Scientist: The target is an aminopeptidase from Pseudomonadota, possibly just one domain of it: MIDPAEFPELQALLWNRDVARLIPANEAFALYERNWRFVDQTRLTTREKLLIQNLAREFGQVSF

The starting design is an 89-residue minibinder: MSEELKKRLLRIGRALLEIIRKHEKDLSVEEIEAILKVLIKLAAKVKQEVKDHFKSLLERLRNNPEKKREIASQARIITRMFIHAVELQ

In silico complex, binder last:
């Protein structure tokens, strides 16, 4: 389970959802993958980059 | 849409995106509302889905002004969606 409050770009991708809820790791990966073109990569923290790398390793059939 | 309108929409969208990116942490509720109202009008000419996303953010801002920074970050993402939608026209 992933806490969106710890990851600024992930939280921004939850514009129609309850951002206070923990989300499953596969859902977090889908949000980043589906919306990757809209994410400002220059605003990713080191922690968020590590999260994305770990998600891609676990679920990735597609590179970021 | 005409090439002239498309260029104007891209220019306006990119300018609004830069304002949001630069001032995301310190835009007032009033400033964010004004930006969202403009983007709703522009998105109505391009793609209903994007218009509806901006309208949802405006409603949330009015009901939850204390969440203005979160909403500004979400507006930044949706403004990039707007620009992409214009580019596809």

How does it sit?

Colleague: All structures and binding effects here are computed and would need experiments to confirm them. The binder's fourth helix supplies most contacts. Its I77 rests against target A12, L13, W15 and F38. Binder Q74, I78 and M81 also surround W15, a target loop residue, while R80, M81 and H84 meet target F38. From the third helix, H53 and R60 hydrogen-bond to W15. On the first, R21 and E24 form salt bridges with target D40 and R43, respectively.

Scientist: True or false: R21→H + Q74→F strengthens binding. R21 contacts target D40, T42 and R43, and Q74 lies against target A12 and W15.

Colleague: False; predicted binding gets weaker. No reliable pose emerges, so the contacts cannot show which replacement is responsible.

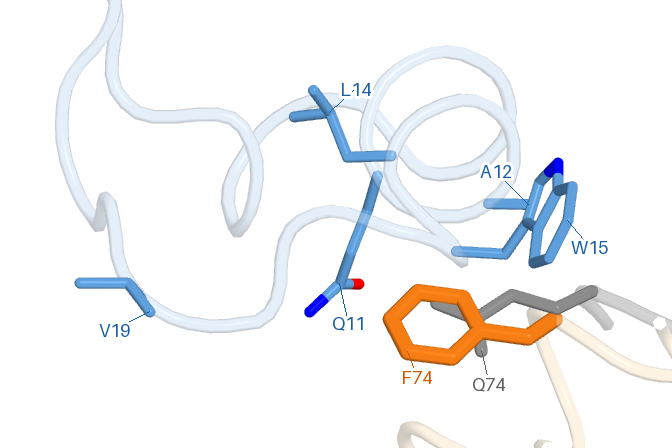
Q74→F near target A12 and W15, with the old side chain gray, the new one orange and target residues blue. Dashes in these pictures mark polar contacts in a single prediction; only those that persist from model to model count as bonds in the text.

Scientist: S73 grazes target A12, R76 pairs with target E9, and I78 and M81 touch target W15. Does S73→L + R76→V + I78→F + M81→V do anything to binding?

Colleague: Yes, it is predicted to weaken it, and the binder's placement is uncertain. Valine cannot keep the salt bridge to E9, which may contribute.

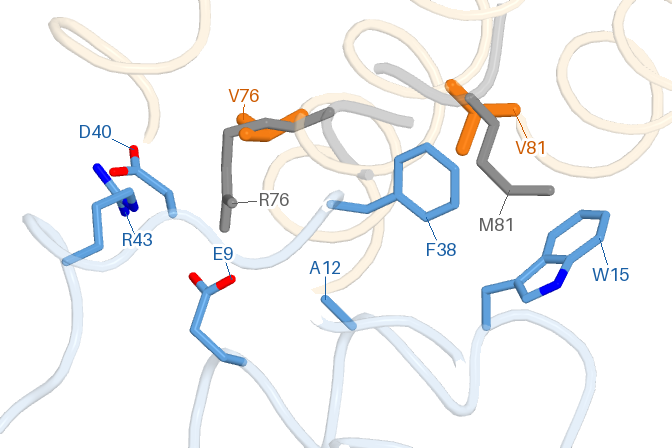
R76→V + M81→V near target E9, W15, F38 and R43.

Scientist: E70 touches target V19, and Q74 meets target A12 and W15. Sort E70→I + Q74→N: stronger binder, weaker binder or no change?

Colleague: A far stronger binder, as modelled, and now the current lead. I70 lies against target Q11 and V19. N74 keeps the W15 contact and hydrogen-bonds to the backbone of Q11 and A12. The shorter amide probably fits that backbone better while isoleucine adds nonpolar contact, though neither is tested alone.

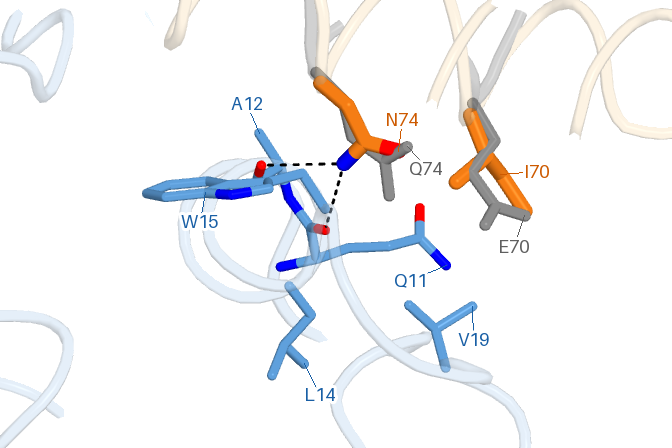
E70→I + Q74→N near target Q11, A12, W15 and V19.

Scientist: H53 hydrogen-bonds to target W15, and R80 to the backbone of target F38. Would you expect H53→W + R80→E to help engagement?

Colleague: No, it is expected to hinder it greatly, with no dependable pose. Tryptophan may crowd W15, and glutamate cannot donate a hydrogen bond to a backbone carbonyl.

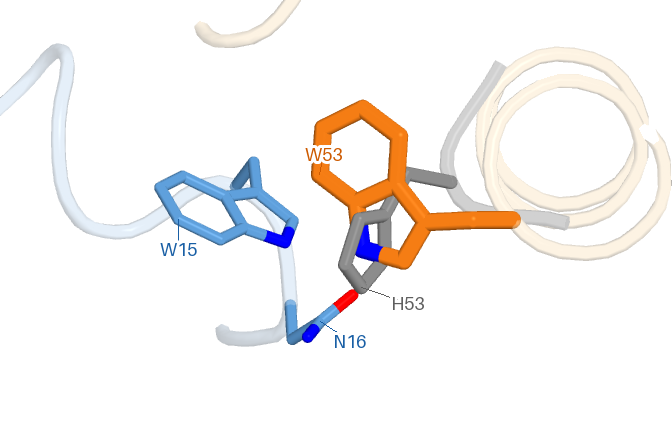
H53→W, laid onto the earlier design's pose, near target W15 and N16.

Scientist: M81 sits against target W15 and F38. Does M81→R improve or worsen binding?

Colleague: It worsens predicted binding. R81 touches both rings too, so lost contacts don't explain it. A charge there may be costly in these surroundings.

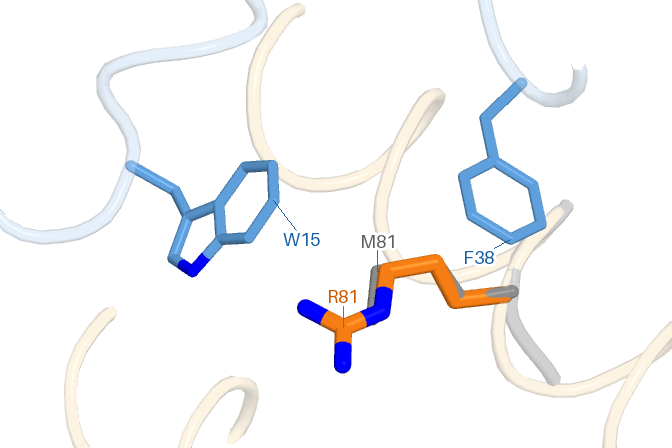
M81→R beside target W15 and F38.

Scientist: In the current lead, R21's backbone hydrogen-bonds to target R43, and I78 touches target W15. Would R21→Y + I78→T be worth keeping?

Colleague: No, computed binding declines. Y21 keeps the backbone bond and leans on R43. T78 hydrogen-bonds to W15, and binder S56, L57 and R60 gain contacts with that loop. However, H53 loses its hydrogen bond to W15, N74 its contact with W15, and S73 its contact with target A12. The gains apparently fail to repay the losses.

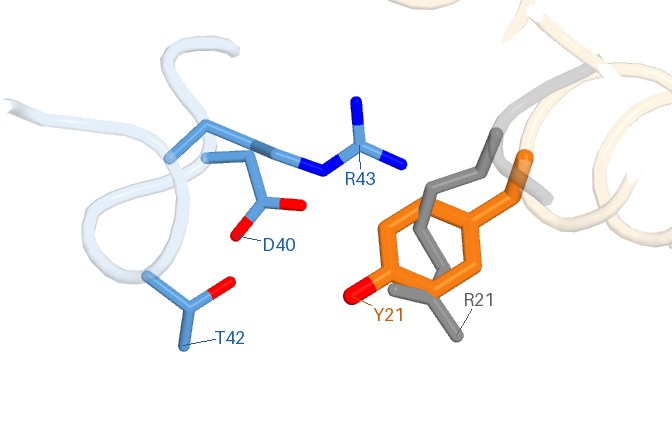
R21→Y near target D40, T42 and R43.

Scientist: N74 bonds to the backbone of target Q11 and A12, and R76 pairs with target E9. True or false: N74→R + R76→V strengthens binding.

Colleague: False; modelled binding gets much weaker, and the binder has no convincing placement. Arginine may be too long for the backbone site, while valine gives up the salt bridge.

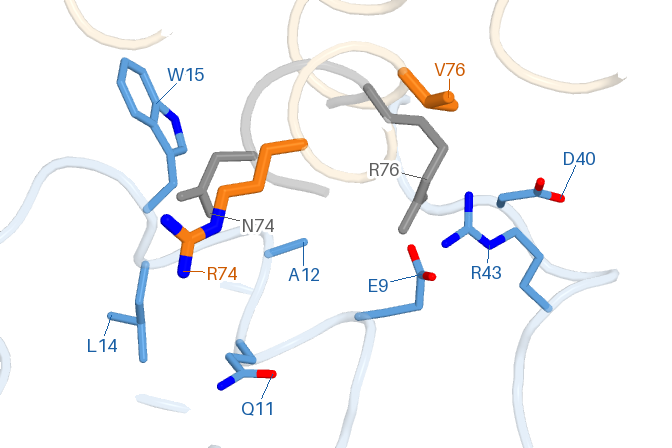
N74→R + R76→V near target E9, Q11, A12 and R43.

Scientist: N74→S + R76→V + I78→G + H84→R changes those same two residues, plus I78 against target W15 and H84 against target R37 and F38. Does it affect binding at all?

Colleague: Yes, it sharply weakens predicted binding, leaving the pose unresolved. The smaller side chains plausibly strip away polar and nonpolar contacts, and glycine may loosen the helix.

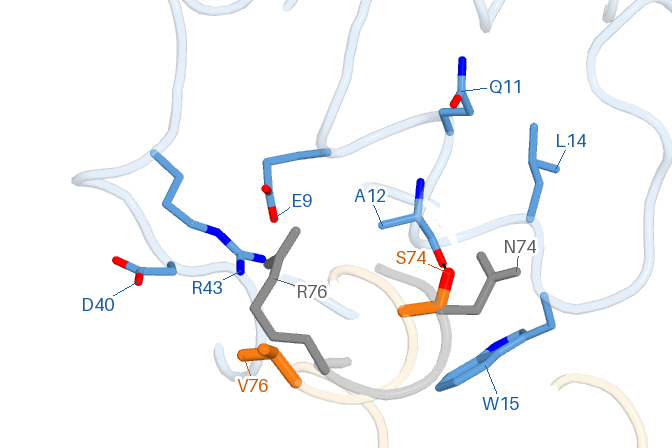
N74→S + R76→V near target E9, Q11, A12 and R43.

Scientist: I77 nestles among target A12, L13, W15 and F38, with I78 also on W15. Is I77→W + I78→V stronger, weaker or unchanged?

Colleague: Far weaker, by prediction. There is no trustworthy pose to inspect, but tryptophan may overfill the space that I77 occupies.

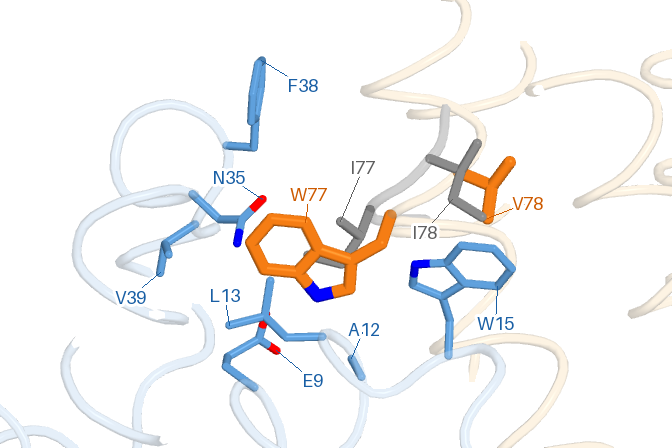
I77→W + I78→V near target A12, L13, W15 and F38.

Scientist: Should N74→I + I77→N help engagement? It swaps the residue bonding to the target backbone with the one in that nonpolar cluster.

Colleague: No, it is expected to hinder it severely, and the docking is uncertain. Both sites probably get unsuitable chemistry: isoleucine's side chain cannot hydrogen-bond, and asparagine brings an amide among greasy groups.

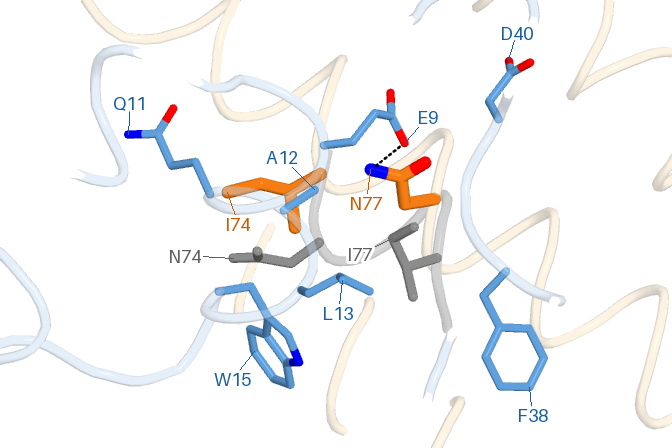
N74→I + I77→N near target Q11, A12, L13, W15 and F38.

Scientist: R21 bonds to target R43 through its own backbone. Can you tell me whether R21→N improves or worsens binding?

Colleague: Neither; the prediction looks neutral, so the current lead stays. N21 keeps that bond, and binder L57 gains contact with target W15. A backbone bond presumably depends little on the side chain.

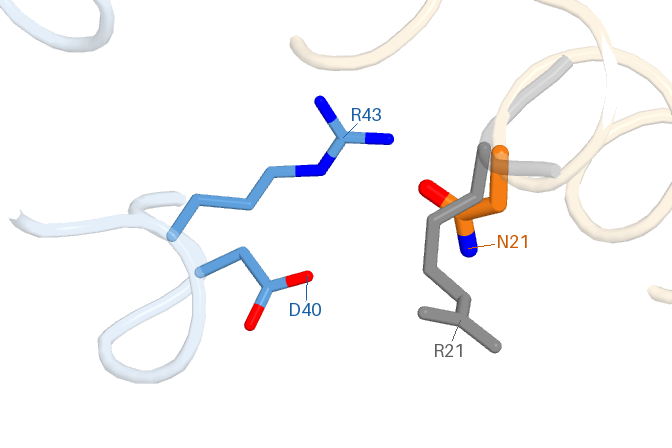
R21→N near target D40 and R43.

Scientist: H53 both touches and hydrogen-bonds to target W15. If H53→Q were adopted, would it be worth keeping?

Colleague: No, predicted binding declines. Q53 still touches W15 but loses the hydrogen bond, suggesting that this position needs a well-placed polar partner for the tryptophan.

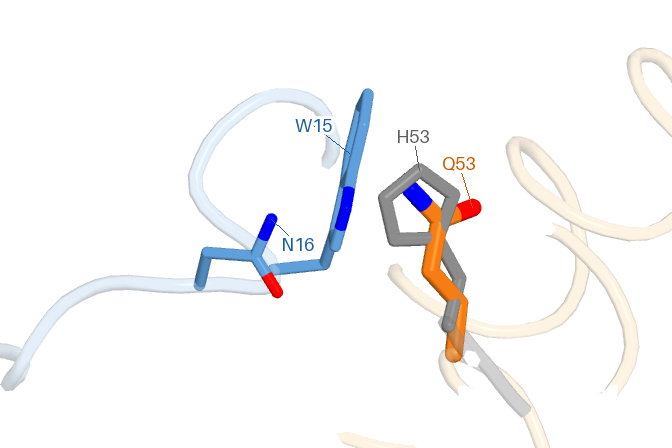
H53→Q beside target W15 and N16.

Scientist: R80 lies along target F38 and bonds to its backbone. True or false: R80→K strengthens binding.

Colleague: True, computed binding improves, and this becomes the current lead. K80 makes the same contacts, while binder R21 now sits near the like charge of target R43. Neither observation explains the gain.

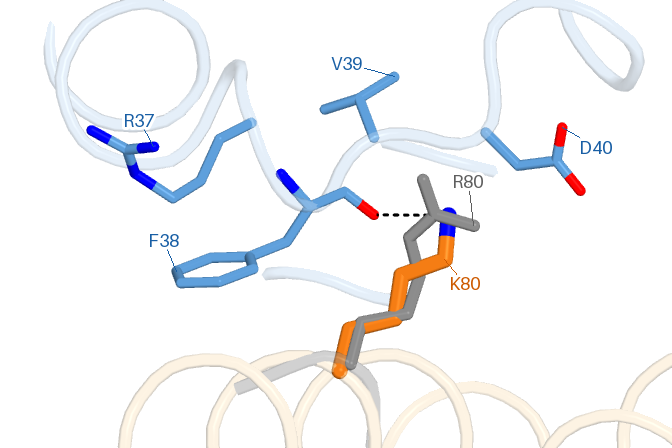
R80→K near target R37, F38, V39 and D40.

Scientist: E24 forms a salt bridge with target R43, and S73 touches target A12. Does E24→D + S73→F do anything to binding?

Colleague: Yes, it greatly weakens it in the prediction. Yet D24 keeps the bridge, F73 meets target Q11 and A12, and binder R21 no longer sits close to R43's charge. The contacts leave this loss unexplained.

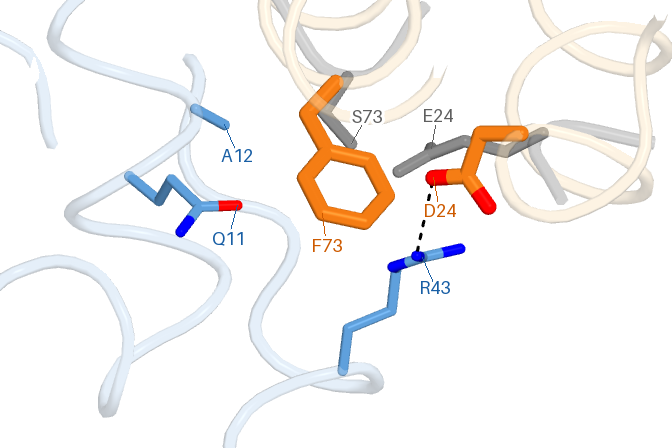
E24→D + S73→F near target Q11, A12 and R43.

Scientist: With S73 against target A12 and M81 against target W15 and F38, where does S73→Y + M81→V belong: stronger, weaker or no change?

Colleague: Much weaker, as modelled, with no settled pose. A ring at 73 may be too bulky, and valine may not span both target rings, but this trial cannot separate them.

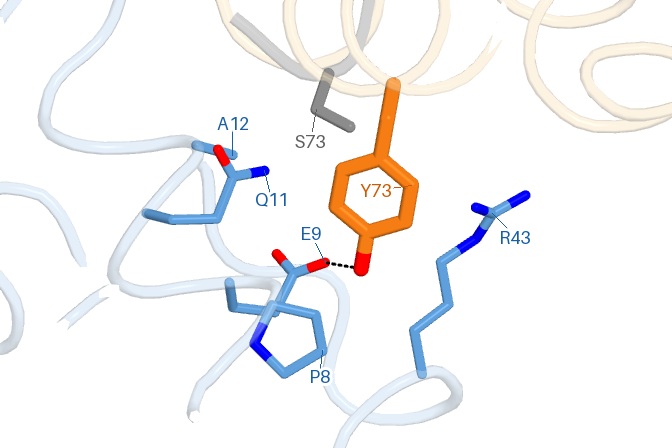
S73→Y near target E9, Q11, A12 and R43.

Scientist: In the current lead, R21 pairs with target D40 and bonds through its backbone to target R43, close to that like charge. I78 touches target W15. Would you expect R21→N + I78→V to help?

Colleague: Yes, it is predicted to help, and it becomes the current lead. N21 gives up the salt bridge but keeps the backbone bond and adds a hydrogen bond to R43. V78 still touches W15, and binder H53 gains a bond to target N16. Relief of repulsion may contribute, though R21→N alone is neutral in an earlier lead, so valine or the combination may matter.

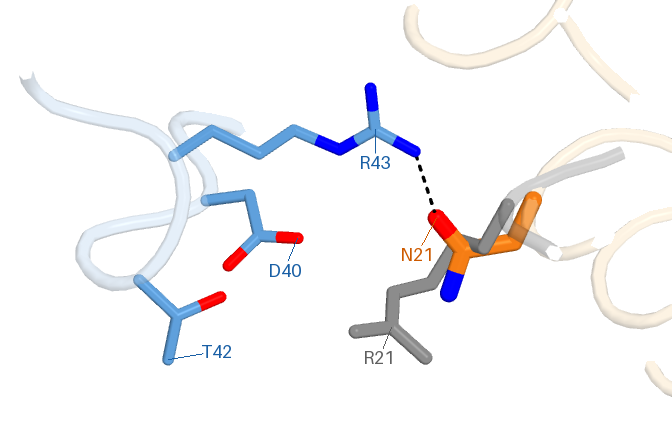
R21→N near target D40, T42 and R43.

Scientist: H53 bonds to target W15 and N16, S56 has no consistent contact, S73 touches target A12, and M81 meets target W15 and F38. Does H53→D + S56→G + S73→Q + M81→R improve or worsen binding?

Colleague: It improves predicted binding, giving a new current lead. D53 touches and hydrogen-bonds to W15, G56 stays out of steady contact, and R81 meets both rings. Q73 hydrogen-bonds to target R43, while N21 loses its backbone bond there. The Q73 bond may help, but no replacement can take the credit. Since M81→R alone is unfavorable in an earlier lead, its partners may offset or alter its effect.

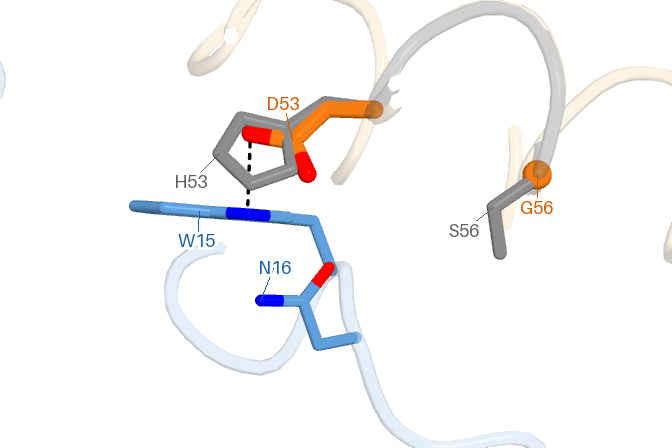
H53→D + S56→G near target W15 and N16.

Scientist: Which design comes out best overall?

Colleague: That one, predicted to bind far better than the start, with a confidently modelled interface. It carries R21→N + H53→D + S56→G + E70→I + S73→Q + Q74→N + I78→V + R80→K + M81→R.

Its sequence is: MSEELKKRLLRIGRALLEIINKHEKDLSVEEIEAILKVLIKLAAKVKQEVKDDFKGLLERLRNNPEKKRIIAQNARIVTKRFIHAVELQ

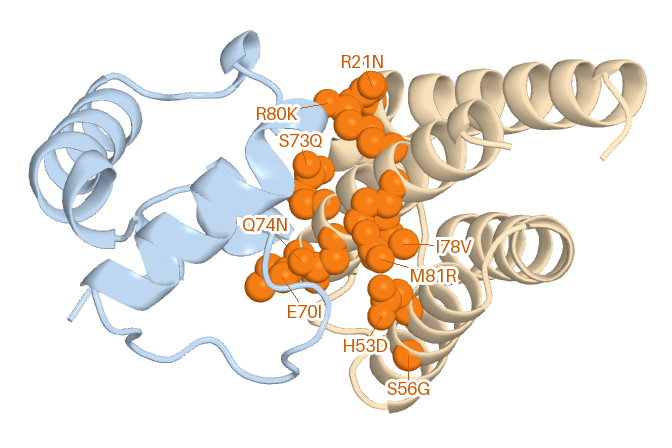
The whole final complex, with the target pale blue, the binder pale orange and side chains that differ from the start as orange spheres.

Scientist: So what does this target want from a binder?

Colleague: The predictions favor enclosing target W15 and F38, with isoleucine at binder position 77, a modest aliphatic residue at 78, a long side chain at 81, and support from L57 and H84. Around that core, they favor well-placed hydrogen bonds: histidine or aspartate at 53 for W15, R60 for its backbone, asparagine at 74 for the backbone of target Q11 and A12, and lysine at 80 for the backbone of F38. The best design also sets nonpolar I70 against Q11, pairs R76 with target E9, and meets target R43 with N21, E24 and Q73.

They disfavor losing the hydrogen bond at 53, and arginine at 81 as a lone replacement. More tentatively, because these come only in combinations, they argue against rings at 73, bulky or nonpolar residues at 74, valine at 76 or 81, oversized or polar residues at 77, and a negative charge at 80.